Designing a minibinder against a DUF86 domain-containing protein

The site on this DUF86 domain-containing protein from Faecalibacillus intestinalis mixes acidic and basic side chains with polar loops and small hydrophobic patches. A binder has to cover the greasy parts while replacing the water it strips from the charged ones.

Target sequence: MKKIINDDKVLYKMVEYIKDVKEYTFDCNKEEFLEDKKTQDATVKKIELLGEMVSRLSDGFKLEHNEIQWREIKGLRNVAVHQYDSVSMEDIWDMVQEDVPTLNSALCKILEQEYEYDMRECK

Starting binder, 90 residues: NPPVISLLQFMIQLKKLMKGYLEEVGDEINTPEKKARVKKVTNDVMNKAADKAEAKVVDPVLETIEEADAQEILEEMLELFKKEVRKALQ

Structure prediction before any mutation:
Amino acid sequence: MKKIINDDKVLYKMVEYIKDVKEYTFDCNKEEFLEDKKTQDATVKKIELLGEMVSRLSDGFKLEHNEIQWREIKGLRNVAVHQYDSVSMEDIWDMVQEDVPTLNSALCKILEQEYEYDMRECK
Amino acid sequence: NPPVISLLQFMIQLKKLMKGYLEEVGDEINTPEKKARVKKVTNDVMNKAADKAEAKVVDPVLETIEEADAQEILEEMLELFKKEVRKALQ
């Protein structure tokens, strides 16, 4: 049985996870984040969910949008890897400040331009 | 067993080195056209690095690669990046 893939719904879910990350980190600076285990755990969980969404996107869609680093994002599903020395909380903070907003803009642009979603509140 | 790192950790490490080089040449990235060319080079090298690293994955669930392979790819990709950035800045 062939799976049905709805790339736009996957993208929208990714945008929702990014909104949660932004909300969790909105009022903290780096030093506060590095000392706040609760915020760290909540942020990491959403980042892992974001990474898990990548495997639900069609291969053709990912090839068409190779300006997005899909393999890096997919790796985020293992960011709290129990078996390996993995990404530090400082690395997570840097992603939240730089890579996550960049990804959000790219996803919202695709949803608006290719699927005609109302993404006026996407920031 | 040989030591491994994840594909994610490899990509983060490569990205940090590329950013470090861009800071070294940042004054030369002084027009919108040069910025656009450097952005494209960065994206192309990251994609190529991911392709090469993925081909070396030894654990497909955790997406890990041997550190020796990661180091070899990292050195190759950083050298390619510097070369392509210099061309983009001409």

All structures and effects here come from computational prediction, not experiment. Each mutant is built on the template, the best design so far, and every substitution is in the binder.

P32E replaces a helix 2 proline that has no steady contact with the target. The mutant's predicted engagement likely remains steady, and the template is kept. Glu32 also lies clear of the target, which probably explains the indifference.

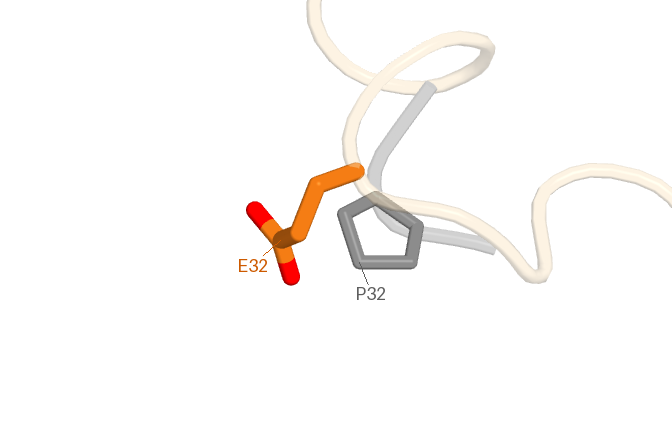
P32E, with no target residue near enough to draw; close-ups show old side chains in gray, new ones in orange and target residues in blue. Here and below, any dashes link polar atoms that lie close in one sampled model; only those that persist from model to model count as bonds in the text.

K19Q, M46H and N47Q alter a salt bridge to target Glu98, packing on target Gln69 and a hydrogen bond to the target's Asn66 backbone, respectively. The trio is predicted to destabilize the complex severely and is dropped. No reliable pose emerges. Losing the lysine's charge could matter, but the substitutions cannot be separated.

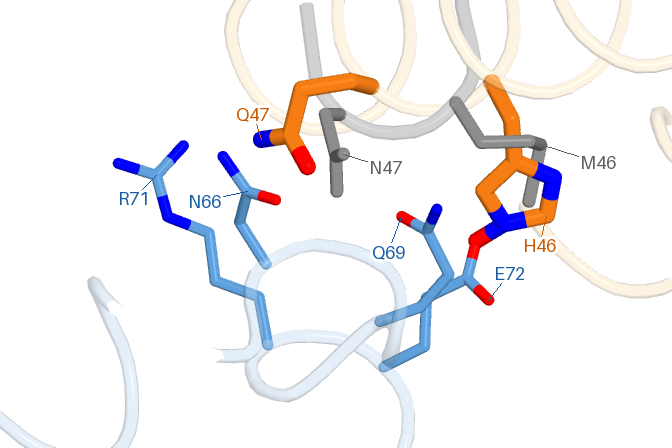
M46H and N47Q beside target Asn66, Gln69, Arg71 and Glu72.

M46L, A50E and D51E change helix 2, where Met46 rests on target Gln69, Ala50 lies against target Arg71 and Asp51 pairs with that arginine. The computed result is a large loss in affinity, so the template stands. The model cannot place this mutant confidently; bulkier acids may crowd Arg71 despite their complementary charge.

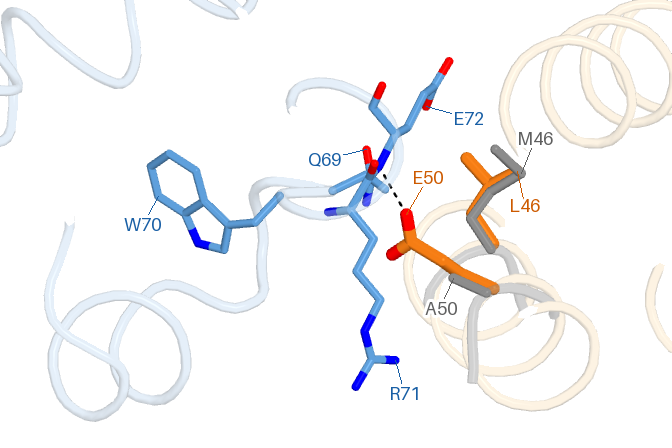
A50E and M46L near target Gln69, Trp70, Arg71 and Glu72.

E63D shortens a loop glutamate that only grazes target Lys74, Gly75 and Arg77. Relative to the template, it is predicted to bind better, and it is carried forward. Asp63 forms a salt bridge with Arg77, and binder Asn47 gains a backbone hydrogen bond to target Arg71. The shorter acid seems better placed in this setting.

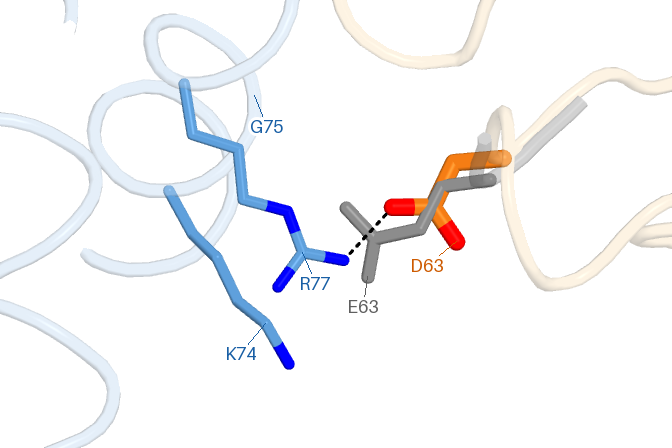
E63D with target Lys74, Gly75 and Arg77.

M11I and V61T replace a helix 1 methionine lying on target Glu72 and a loop valine brushing target Asn78. The mutant loses on predicted affinity and is set aside. The new residues make similar contacts, and binder Ile12 reaches target Asp91, but binder Met46 leaves target Gln69 and the new bond to Arg71 disappears. A shift of helix 2 may be responsible.

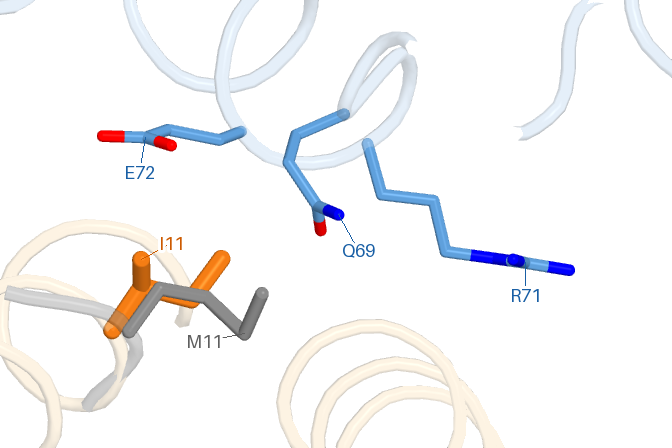
M11I near target Gln69, Arg71 and Glu72.

Q9G, M11F and N47H come together. Gln9 touches target Ser86 and hydrogen-bonds to its backbone, Met11 lies on target Glu72, and Asn47 hydrogen-bonds to target Asn66 and Arg71. Modelled engagement intensifies, making this the template. Phe11 and His47 preserve those contacts, while Gly9 hardly meets the target. Binder Ser6 now bonds to Ser86 and binder Asp63 to target Asn78, though packing on target Met95 and Glu67 is lost. The added hydrogen bonds may explain the gain, which belongs to the whole set.

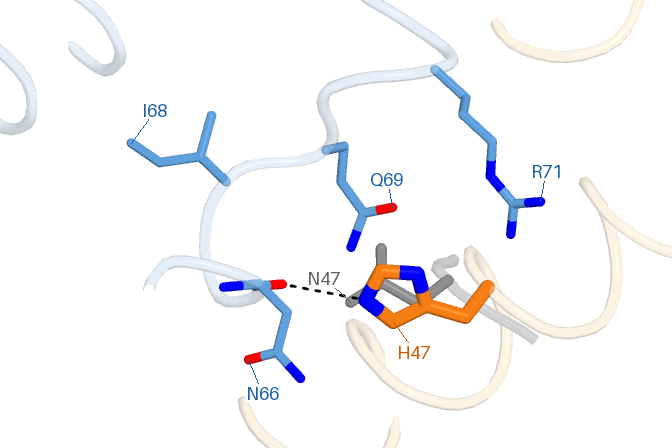
N47H among target Asn66, Ile68, Gln69 and Arg71.

S6K, L8K and K15Q affect strand 1 and helix 1. Ser6 contacts target His82 and Ser86, Leu8 covers target Gly75, Leu76, Val79 and Val87, and Lys15 pairs with target Glu72 and Asp99. The set is predicted to destabilize the complex greatly and is discarded. No dependable pose results. Placing a charge on a hydrophobic patch and removing one between acids are both plausible causes.

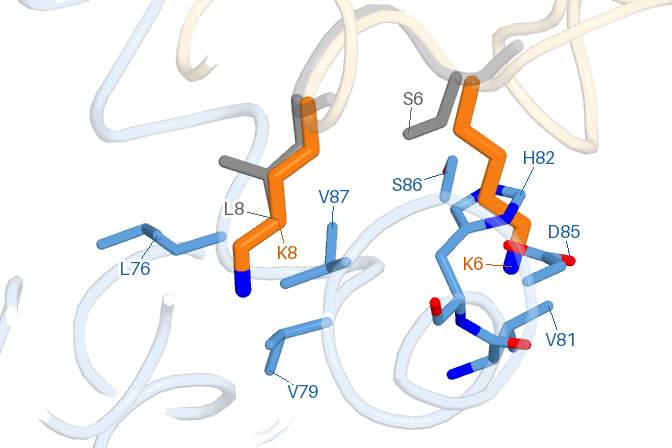
L8K and S6K laid onto the earlier design's pose, near target Leu76, Val79, His82, Ser86 and Val87.

V38I enlarges a helix 2 residue with no lasting target contact. The prediction is no real difference in affinity, and Val38 stays. The added methyl group finds nothing on the target to touch.

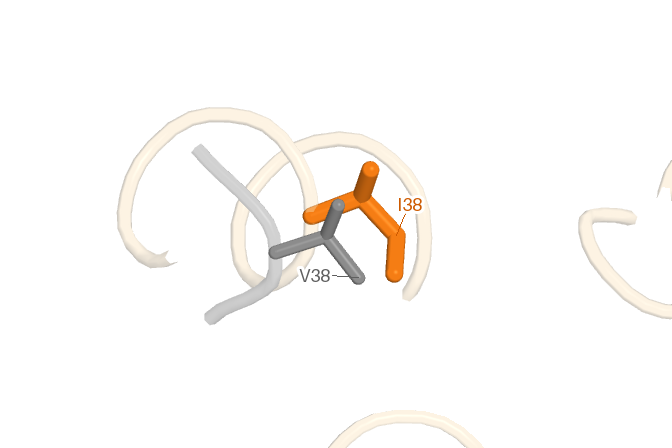
V38I, with no target residue close enough to draw.

I12N, N43D and V61N replace an isoleucine seated on target Val87 and Asp91, an asparagine hydrogen-bonded to target Asn66 and Gln69, and the valine skimming target Asn78. This mutant is expected to bind far worse than the template, which is retained. Asn12 bonds to Asp91 but gives up the packing, Asp43 scarcely reaches Gln69, and Asn61 stays marginal. The new bond probably cannot repay the lost hydrophobic cover and amide contacts.

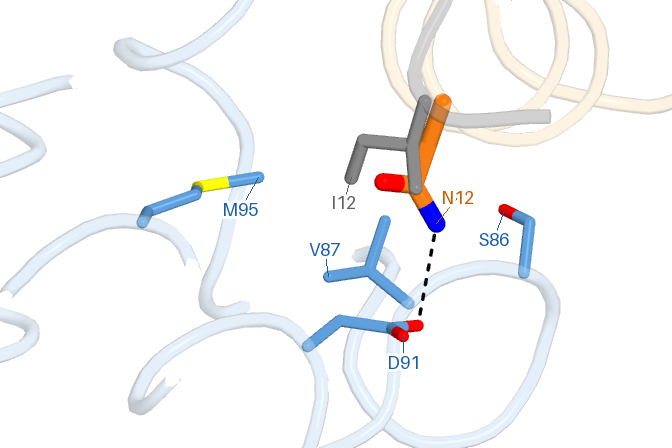
I12N beside target Ser86, Val87, Asp91 and Met95.

A50I puts a branched side chain where alanine lies against target Arg71. It loses to the template on computed affinity and is not kept. Ile50 touches target Gln69 as well, and Arg71 picks up binder Asp63 but loses its bonds to binder His47 and Asp51. The extra bulk appears to displace the arginine.

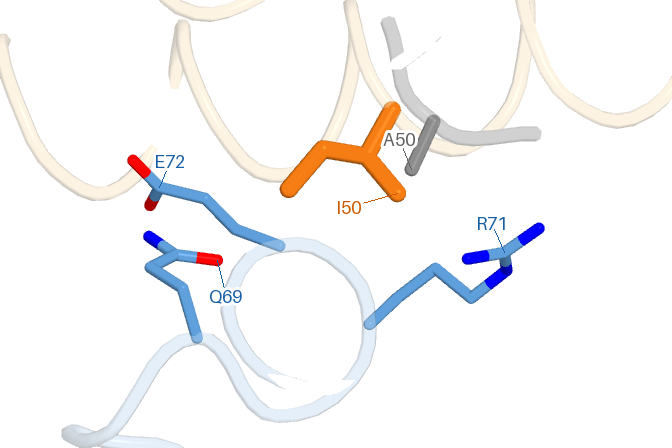
A50I with target Gln69, Arg71 and Glu72.

S6H, N43Q and D63T change polar residues: Ser6 engages target His82 and Ser86, Asn43 target Asn66 and Gln69, and Asp63 target Arg77 and Asn78. Predicted engagement fades, so the template holds. Each replacement makes only glancing contact, and binder Leu62 loses a backbone bond to His82. Polarity alone seems insufficient without the matching length or charge.

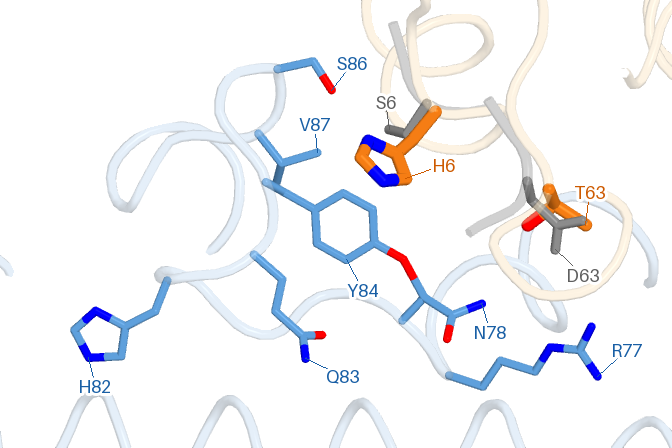
S6H and D63T near target Arg77, Asn78, His82, Tyr84 and Ser86.

D63E restores the original glutamate where aspartate pairs with target Arg77 and hydrogen-bonds to target Asn78. It is predicted to stabilize the complex and joins the template. Glu63 keeps those partners and adds a salt bridge to target Arg71, while binder His47 trades its Arg71 bond for packing on target Gln69. Since the reverse swap helped earlier, the preferred length apparently depends on the substitutions adopted in between.

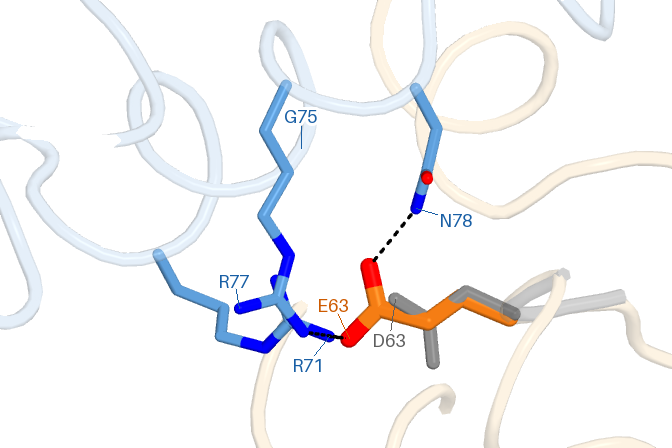
D63E with target Arg71, Gly75, Arg77 and Asn78.

L8A and E54D trim the leucine on target Leu76, Val79 and Val87 and the helix 2 glutamate paired with target Arg71. The forecast is a gain in affinity, and both are carried forward. Ala8 touches only Val79, while Asp54 keeps the salt bridge and also packs on Arg71. Binder Val4, Met46 and Val61 gain contacts with target Tyr84, Glu72 and Asn78, respectively, although contacts with target His82 and the Glu63 bond to Asn78 go. Smaller side chains may let the binder settle differently, but neither is tested alone.

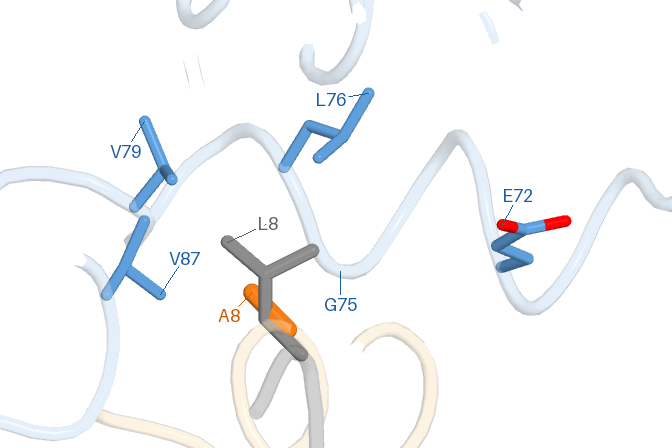
L8A near target Glu72, Gly75, Leu76, Val79 and Val87.

L62I alters a loop leucine that leans on target Tyr84 and has a backbone hydrogen bond to target Asn78. It is expected to bind about the same, and Leu62 remains. Ile62 keeps these contacts and adds target Val81, suggesting that either hydrophobic shape serves.

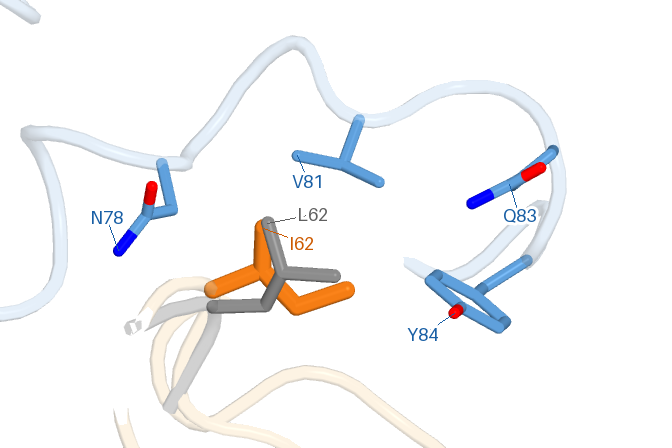
L62I among target Asn78, Val81, Gln83 and Tyr84.

E63V removes the acid bridging target Arg71 and Arg77. The mutant loses on modelled affinity and is dropped. Val63 only skims the arginines, and binder Val4 and Ala8 lose their packing. A short, uncharged side chain seems a poor match for this basic patch.

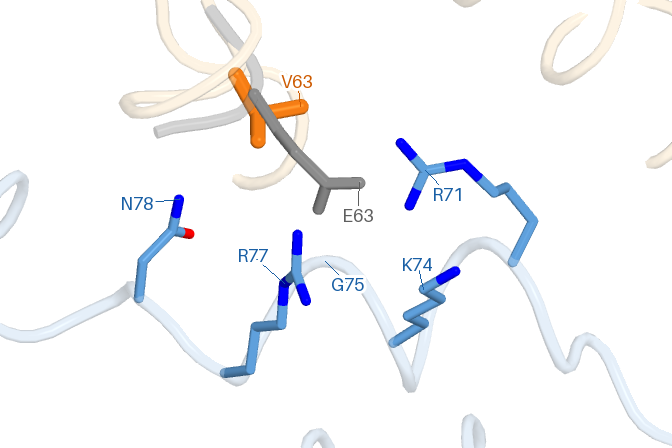
E63V with target Arg71, Lys74, Arg77 and Asn78.

E63Q swaps the same arginine-bridging acid for an amide of similar size. Predicted engagement weakens, and Glu63 stays. Gln63 hydrogen-bonds to target Arg71 but forms no salt bridge. Binder Val61 and Leu62 lose their backbone bonds to target Asn78, and binder Ala8 leaves target Val79. With length preserved, charge is the likely missing ingredient.

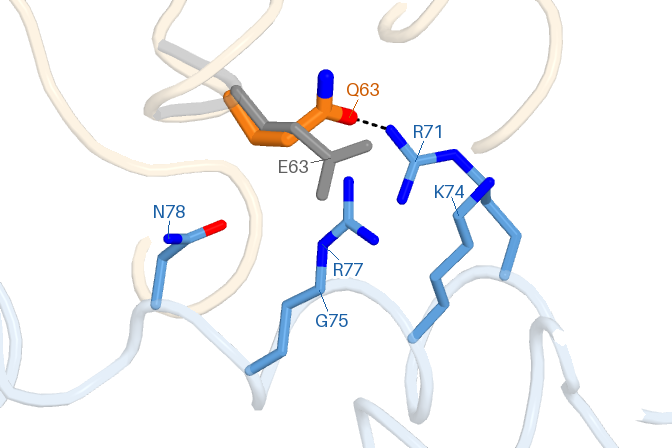
E63Q with target Arg71, Lys74, Arg77 and Asn78.

N43E and A50E introduce acids where Asn43 hydrogen-bonds to target Gln69 and Ala50 meets target Arg71. The pair is computed to destabilize the complex sharply and is left out. Glu43 hardly touches the target, Glu50 packs on Arg71 without a salt bridge, and binder Met46 and His47 lose packing. Repulsion from target Glu67 and crowding at position 50 may both contribute.

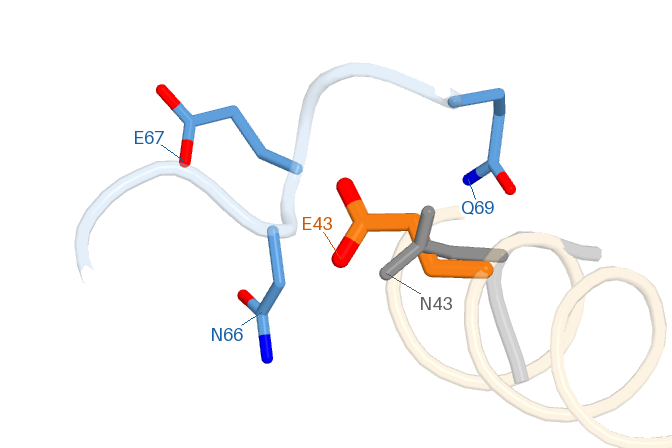
N43E near target Asn66, Glu67 and Gln69.

K15I, K19E and E63D change salt-bridging residues: Lys15 pairs with target Glu72 and Asp99, Lys19 with target Glu98, and Glu63 with target Arg71 and Arg77. A large loss in affinity is predicted, and the template is unchanged. The pose is too uncertain to read. Aspartate worked at 63 before, so suspicion falls on removing and reversing the charges facing the target's acids.

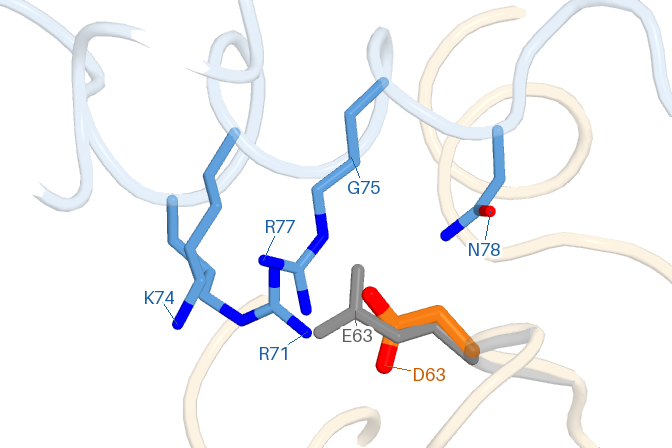
E63D laid onto the earlier design's pose, near target Arg71, Lys74, Arg77 and Asn78.

The best design carries L8A, Q9G, M11F, N47H and E54D, with position 63 back at glutamate. It is predicted to bind far better than the starting binder, through a confidently modelled interface.

Final sequence: NPPVISLAGFFIQLKKLMKGYLEEVGDEINTPEKKARVKKVTNDVMHKAADKADAKVVDPVLETIEEADAQEILEEMLELFKKEVRKALQ

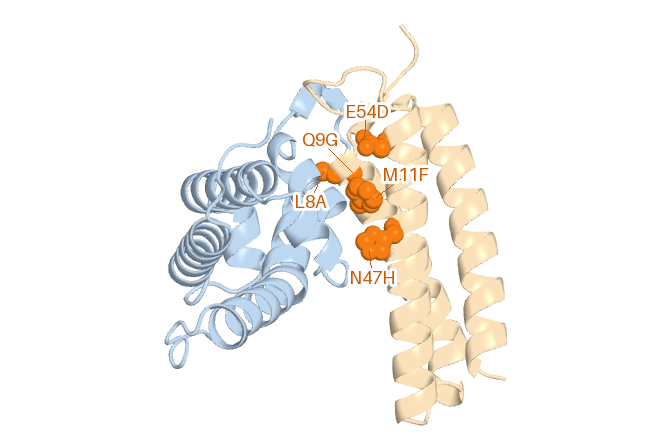
The final complex, with the target pale blue, the binder pale orange and side chains that differ from the start as orange spheres.

The predictions favor a binder that answers each charged patch. Acids at binder positions 54 and 63 meet target Arg71, with 63 also reaching Arg77; the evidence is clearest at 63, where charge matters and the best length depends on context. Lysines at 15, 16 and 19 face target Glu72, Asp91, Glu98 and Asp99, though their individual contributions are untested.

Around these, the favored binder keeps Ser6 for target Ser86, and Asn43 and His47 for hydrogen bonds to target Gln69 and Asn66. Nonpolar Phe11, Ile12 and Met46 cover target Glu72, Val87 and Gln69, leucine or isoleucine at 62 rests on target Tyr84, and alanine serves at 8 and 50. The models argue against bulk at 50 and neutral residues at 63. On the weaker evidence of combined substitutions, they also disfavor lysine at 8, a polar residue at 12, acids at 43 and loss of the positive charges at 15 and 19.